The target is an Asp23/Gls24 family envelope stress response protein from Micrococcales.

Target sequence: MSVAQTDGPTTVAGATVVEARALHRLALGIVRDAARVGIDDVSVQLADRRGDLRVSVEVPVVLSRQGTDPVSARADAVRDAVVQGMRDLAARHVGAVDVRFAGVRRETERRVA

Starting binder sequence: MRLAWLLAERLEEPAPTPRFSGDGDWSVELEADGELLARVERRGDRYTLSLFDDGELLVEFRFDSDEVARAYFEQIDRAFERAVQ

Structure prediction before any mutation:
Amino acid sequence: MSVAQTDGPTTVAGATVVEARALHRLALGIVRDAARVGIDDVSVQLADRRGDLRVSVEVPVVLSRQGTDPVSARADAVRDAVVQGMRDLAARHVGAVDVRFAGVRRETERRVA
Amino acid sequence: MRLAWLLAERLEEPAPTPRFSGDGDWSVELEADGELLARVERRGDRYTLSLFDDGELLVEFRFDSDEVARAYFEQIDRAFERAVQ
């Protein structure tokens, strides 16, 4: 019985669609928290290569007038959170994490709401 | 030579760098206005910093350690942050 529609992440052969969606949602939440951005600003793609996950992340760089961590430090935070979070919460090994910082925004526009 | 001069101008002293955990592959890309500017990556035991101009690879540096590659990327990161001010 087919129970799933693919939405967002591409269904991986040999995996259930439910597991793929759950992994994708987990990764989104991990990245959102680590990058401290809104969920609508996060894009994540997961690929499964013989049990190893490759996680591709796209988030903006948000600049603060109060000081901003370097992009390299932000990338480390995201990567560490993804590797540890997928291992601890989903029992999945992450073999690669690619982070793209796309777009620059100043926090004043984001915080006004 | 210009690129090396640019990097040298932005490098002061090695700064404390964020610590990487694990031995997995990774990459970090920096993009502005839809144009890729820089990438630092680890693939296996290779560490590479790539700089782009107009979407084309301009120069590629290979390093023995992620600490050195990250230090260069951090200098480019600071220059990028100033440029978008």

All structures and binding effects described here are computed predictions, not measurements.

The first trial puts arginine in place of Glu29 and tyrosine in place of both Leu30 and Phe73 of the binder, and predicted binding is weaker. Neither design is placed reliably on the target, so contacts cannot explain the difference. The starting design remains the template, the best design so far, on which the next trial builds.

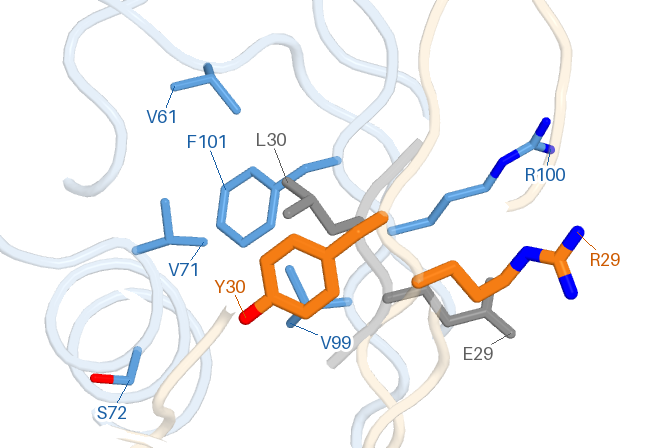
Arginine in place of Glu29 and tyrosine in place of Leu30, with old side chains gray, new ones orange and target residues, including Val71, Arg100 and Phe101, blue. Throughout, dashed lines are the polar contacts of just the one model drawn; a bond that most other predictions lack is treated as absent in the text.

With tyrosine in place of Phe61, in the binder's fourth strand, the design ranks better and becomes the template. The complex now has a defined arrangement, but the tyrosine makes no lasting contact with the target, so any benefit of its added hydroxyl is presumably indirect.

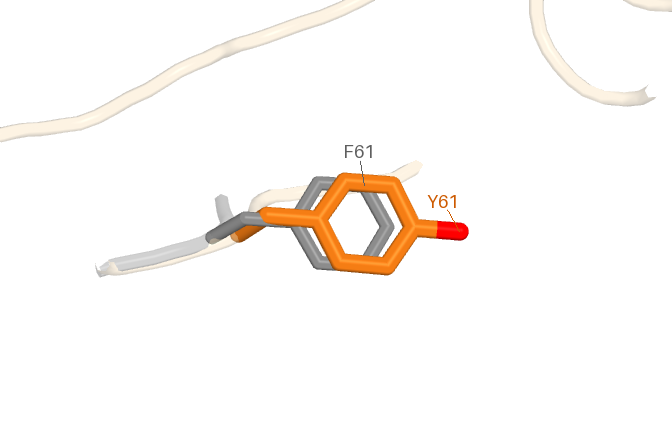
Tyrosine in place of Phe61, with no target residue near enough to show.

Phenylalanine in place of Tyr47 and arginine in place of Glu81 bring a large predicted gain, and both are carried forward. Position 47, in the third strand, stays out of the interface. In the second helix, Glu81 only grazes the target, whereas Arg81 rests against target Leu63 and Thr68 and hydrogen-bonds to the latter's backbone. Arginine's reach and hydrogen-bond donors may suit this site, although its effect is not isolated. Elsewhere, binder Val84 gains packing against target Val104, while binder Leu30, Glu31 and Asp77 lose interactions with target Val71, Gly103 and Ser72, respectively.

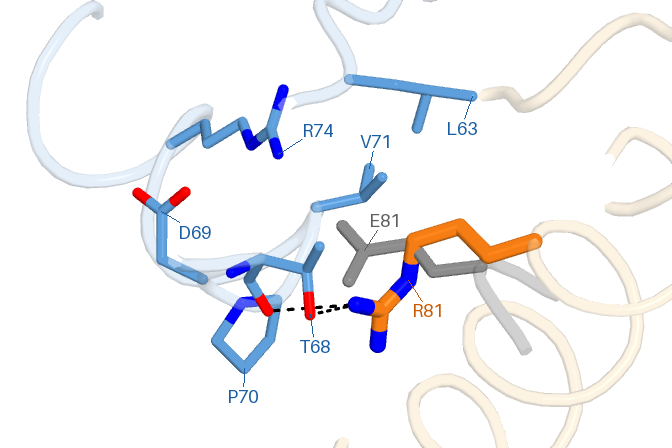
Arginine in place of Glu81, near target Leu63, Thr68 and Arg74.

Tyrosine in place of Glu29 makes predicted binding much weaker. In the template, this first-strand glutamate pairs its backbone with target Val99 and Phe101, and lies along target Arg100 in a salt bridge. The variant cannot be positioned with confidence. Tyrosine could in principle keep the backbone bonds, which points to the lost charge or added bulk as the cause.

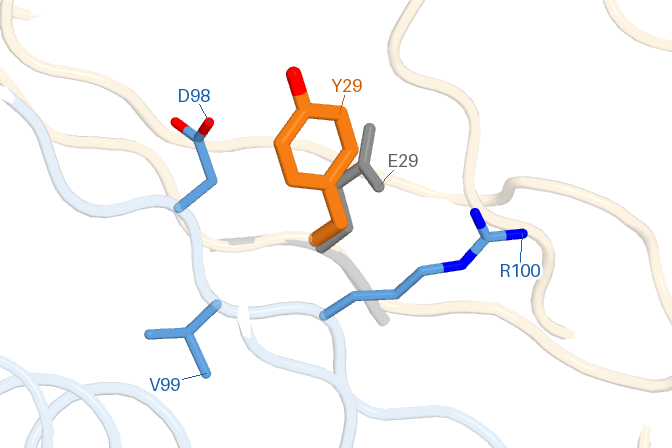
Tyrosine in place of Glu29, beside target Asp98, Val99 and Arg100.

The next trial combines serine in place of Trp26 with leucine in place of Val28, and it ranks far worse. Binder Trp26 leans on target Arg79, and Val28 fits against target Ala75 and Phe101, but the variant has no dependable binding mode. Serine removes a broad packing surface and leucine changes the shape of a hydrophobic contact, and either could be responsible.

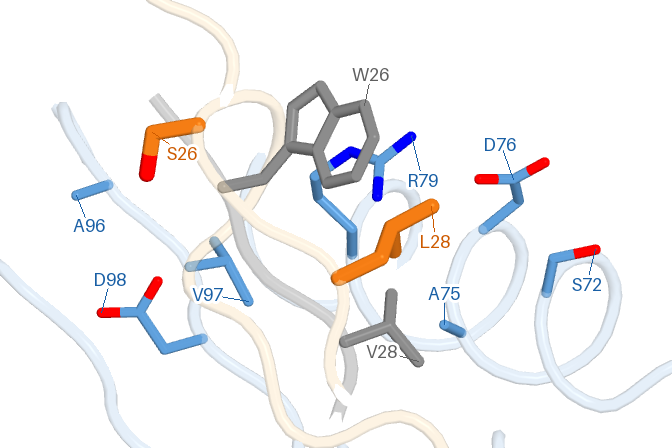
Serine in place of Trp26 and leucine in place of Val28, near target Ala75, Arg79 and Val97.

Predicted affinity is much lower with valine in place of Arg43 and aspartate in place of Arg70. These binder arginines form salt bridges with target Asp98 and Asp76, respectively, although each also lies near a target arginine. Valine cannot form the first bridge, and aspartate would face a like charge at the second, which may explain why the modelled complex becomes uncertain.

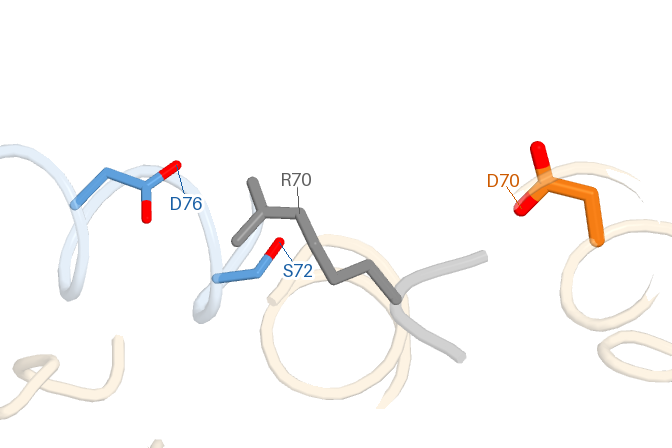
Aspartate in place of Arg70, with target Ser72 and Asp76.

Glycine in place of Leu30 gives a large predicted loss. The leucine only brushes target Val61 and Phe101, yet without it the binder has no reliable placement. A plausible reason is that glycine, flexible and poorly suited to strands, loosens the segment that pairs with the target.

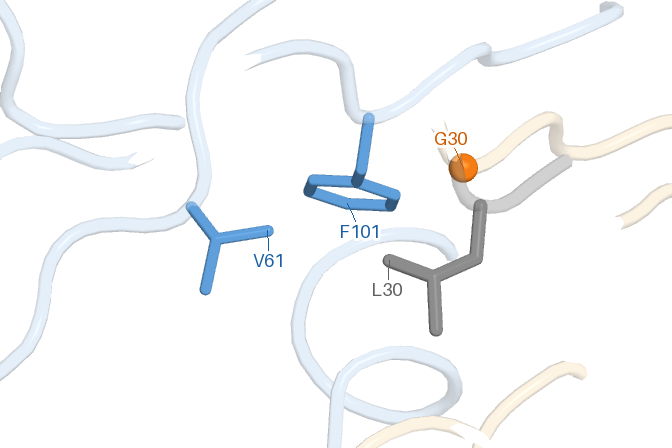
Glycine in place of Leu30, near target Val61 and Phe101.

In the binder's second helix, asparagine in place of Phe73 is predicted to diminish binding greatly. The aromatic ring lies against target Val71, whereas the smaller, polar asparagine meets target Ser72 instead. Binder Leu30 picks up packing with target Val71 and Phe101, and binder Val84 loses its hydrogen bond to target Arg106. The new contacts apparently do not make up for the ring's hydrophobic cover.

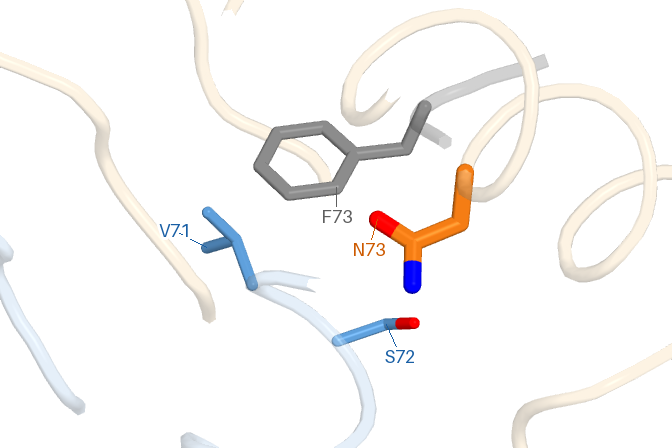
Asparagine in place of Phe73, beside target Val71 and Ser72.

A variant with proline in place of Glu29 and lysine in place of Glu31 ranks far worse. Both binder glutamates form salt bridges with target Arg100 and backbone bonds with the strand that carries it. No credible complex emerges for the variant. Proline lacks the amide hydrogen used in strand pairing and lysine reverses a charge, so both may contribute.

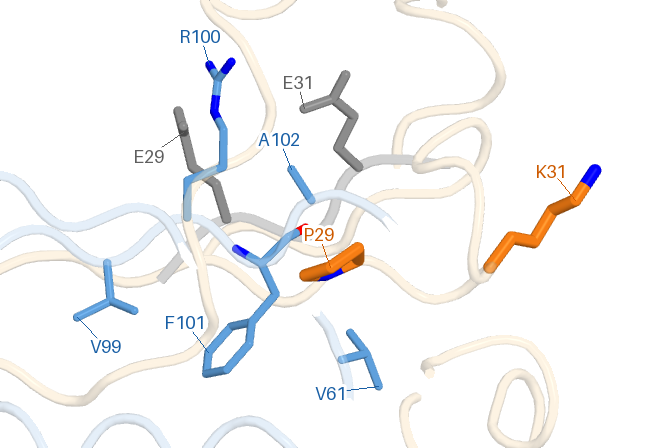
Proline in place of Glu29 and lysine in place of Glu31, along target Val99 to Ala102.

With proline in place of Leu30, predicted binding is much weaker. The leucine's marginal contacts with target Val61 and Phe101 seem too slight to explain why the docking becomes uncertain. Proline, like glycine, tends to disrupt strands, and the two results together suggest that this position supports the binder's own structure.

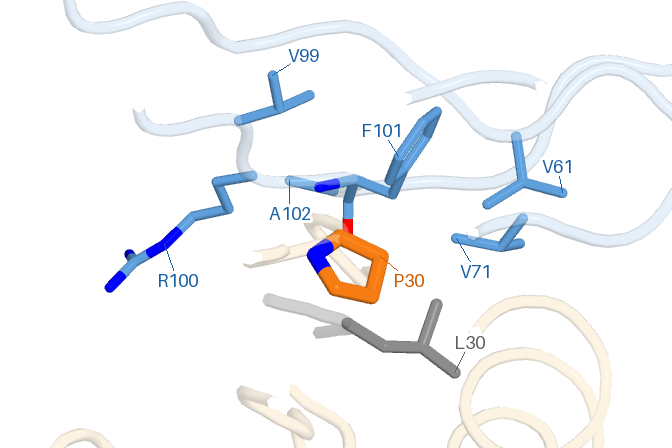
Proline in place of Leu30, near target Val61, Val71 and Phe101.

Leucine in place of Glu29, together with serine in place of Arg81, produces a large predicted loss. Leucine cannot keep the salt bridge to target Arg100, and serine is probably too short to reproduce arginine's contacts with target Leu63 and Thr68. The variant's position on the target is unresolved, and the two effects cannot be separated.

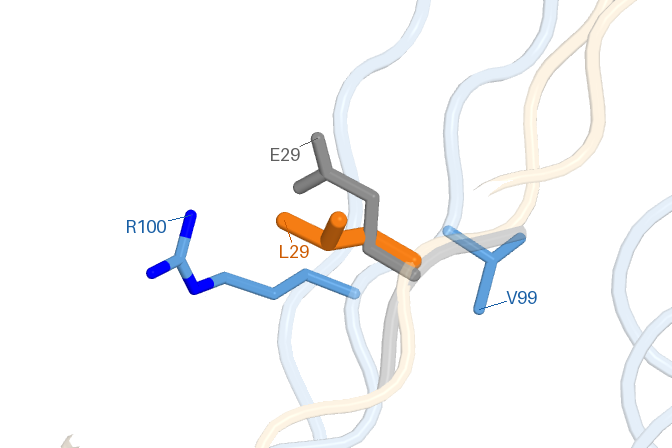
Leucine in place of Glu29, beside target Val99 and Arg100.

Arginine in place of both Glu9 and Glu12, with proline in place of Phe20, is predicted to boost binding, and all three enter the template. Position 9 lies in the binder's first helix and the others in loops. None engages the target consistently before or after, so the contacts leave this gain unexplained.

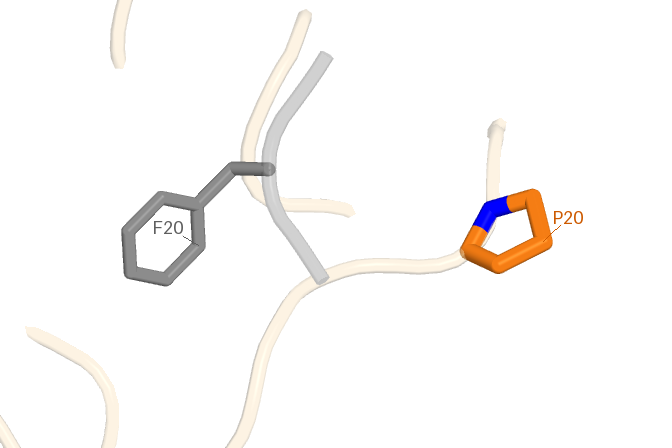
Proline in place of Phe20, with no target residue close enough to draw.

Predicted affinity is far lower with arginine in place of Glu31 and lysine in place of both Arg43 and Arg70. In the template these residues form salt bridges with target Arg100, Asp98 and Asp76, respectively, while the variant has no well-defined interface. The charge reversal opposite Arg100 is a natural suspect, but the lysines, although still positive, alter reach and hydrogen bonding and cannot be excluded.

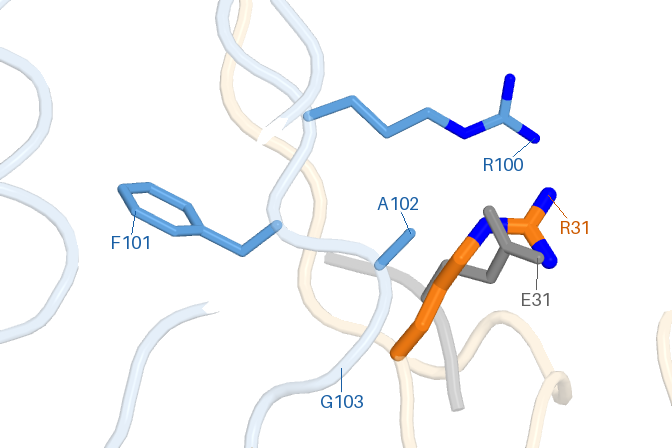
Arginine in place of Glu31, along target Arg100 to Gly103.

Glutamine in place of Glu74 ranks worse than the template. The glutamate, in the binder's second helix, hydrogen-bonds to target Ser72, whereas glutamine merely skims that residue and target Pro70. The two side chains are similar in size, which suggests that the charged carboxylate is the better acceptor here.

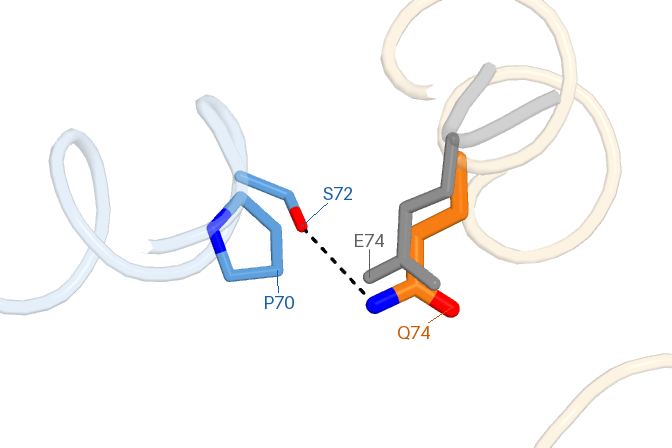
Glutamine in place of Glu74, near target Pro70 and Ser72.

Alanine in place of Asp25, phenylalanine in place of Glu29 and aspartate in place of Phe80 together make predicted binding much weaker. Binder Asp25 pairs with the backbone of target Gly95 and Val97, Glu29 bridges to target Arg100, and Phe80 sits against target Val61 and Val104. The variant finds no convincing placement. Losing a salt bridge and bringing a charge to a hydrophobic patch are both plausible costs, though neither is isolated.

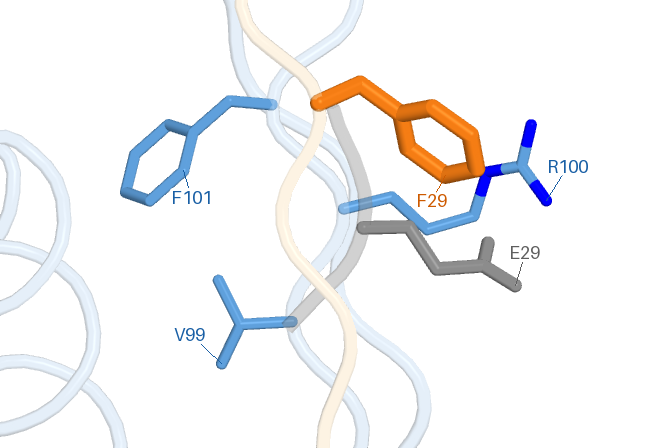
Phenylalanine in place of Glu29, beside target Val99, Arg100 and Phe101.

The trial with threonine in place of Asp25 and isoleucine in place of Gln85 shows a large predicted loss. Besides its backbone pairing, binder Asp25 rests on target Ala96, while the terminal Gln85 makes only glancing contact with target Leu63, Thr68 and Arg106. The variant's contacts cannot be read reliably. Position 25 has more to lose, but either substitution could matter.

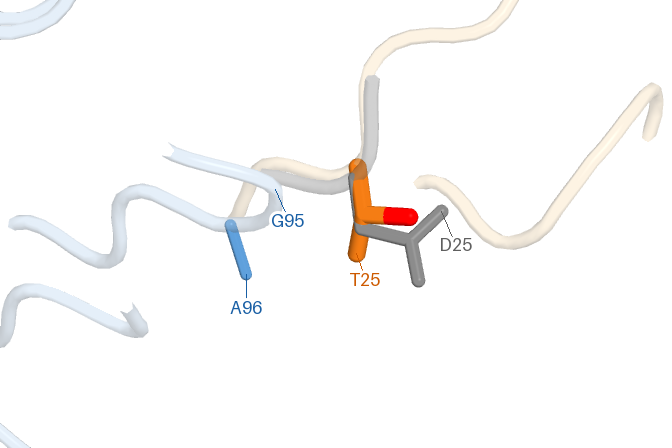
Threonine in place of Asp25, near target Gly95 and Ala96.

With alanine in place of Glu35 and arginine in place of Glu41, predicted affinity is higher, and this design becomes the template. Neither second-strand position holds a target contact before or after. Binder Glu31, however, now lies against target Arg100 and is no longer near the like charge of target Glu58, while binder Arg81 comes close to target Arg74. The benefit may therefore be indirect, through a small adjustment of the interface.

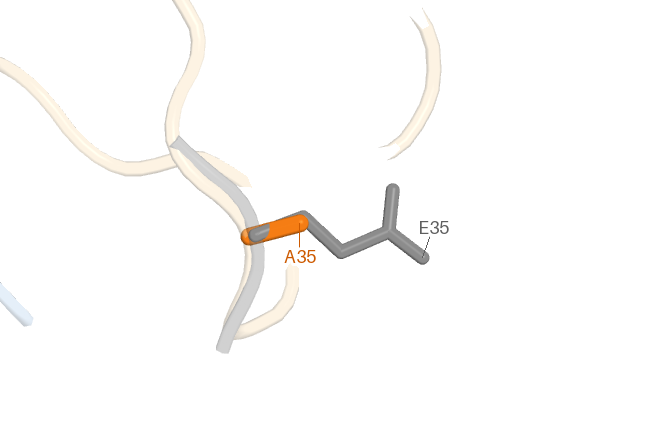
Alanine in place of Glu35, with no target residue within drawing range.

Glycine in place of Val84 and methionine in place of Gln85 are predicted to diminish binding sharply. The backbone hydrogen bond from binder Val84 to target Arg106 dwindles to a faint contact, and methionine loses the glutamine's light contacts with target Leu63 and Arg106. Binder Asp77 also loses its packing against target Pro70. Glycine may fray the end of the helix, although it is not tested alone.

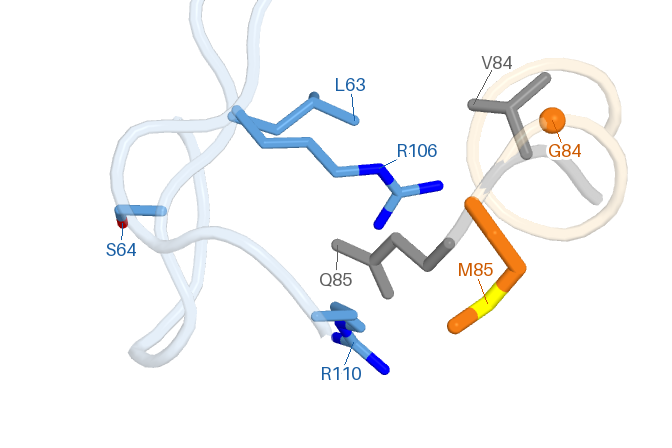
Glycine in place of Val84 and methionine in place of Gln85, near target Leu63 and Arg106.

Tryptophan in place of Asp25 ranks far worse. It keeps the backbone bond to target Val97 but loses the one to target Gly95, along with the packing against target Ala96. Further along the strand, binder Ser27 and Glu31 lose their packing against target Asp98 and Arg100, respectively. The bulky ring appears to disturb a pairing that the short aspartate accommodates.

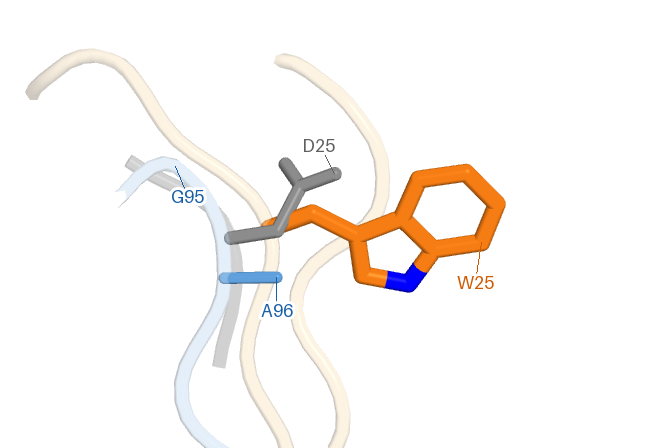
Tryptophan in place of Asp25, beside target Gly95 and Ala96.

The best design overall is the template that carries alanine in place of Glu35 and arginine in place of Glu41, along with the earlier Arg9, Arg12, Pro20, Phe47, Tyr61 and Arg81. It ranks far better than the starting design, and its interface is predicted with confidence.

Final binder sequence: MRLAWLLARRLREPAPTPRPSGDGDWSVELEADGALLARVRRRGDRFTLSLFDDGELLVEYRFDSDEVARAYFEQIDRAFRRAVQ

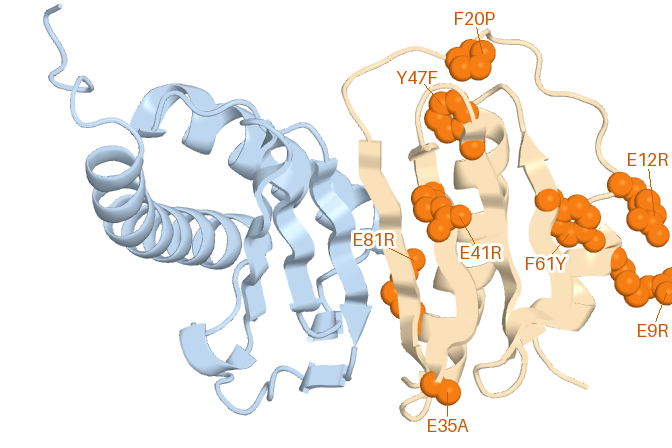
The whole final complex, with the target pale blue, the binder pale orange and side chains that differ from the start as orange spheres.

The predictions favor a binder whose first strand, from Asp25 to Glu31, pairs with the target backbone from Gly95 to Phe101. Along that strand they favor a short aspartate at 25, a strand-compatible residue such as leucine at 30, and glutamates at 29 and 31 facing target Arg100. Binder Trp26 and Val28 supply aromatic and compact hydrophobic packing, and binder Arg43 and Arg70 add salt bridges to target Asp98 and Asp76. The evidence for positions 26, 28, 31, 43 and 70 comes only from combined substitutions.

On the binder's second helix, the predictions favor a large hydrophobic side chain at 73 against target Val71, and a carboxylate at 74 for target Ser72, with binder Asp77 bonding to the backbone of target Val71. Combined trials also support phenylalanine at 80 against target Val104, arginine at 81 beside target Leu63, and valine at 84, whose backbone meets target Arg106. They disfavor glycine or proline within the pairing strand, bulk at its start, removal or reversal of the salt-bridging charges, and small polar residues in place of the interface aromatics. With those features preserved, substitutions outside the contact surface can raise predicted affinity further.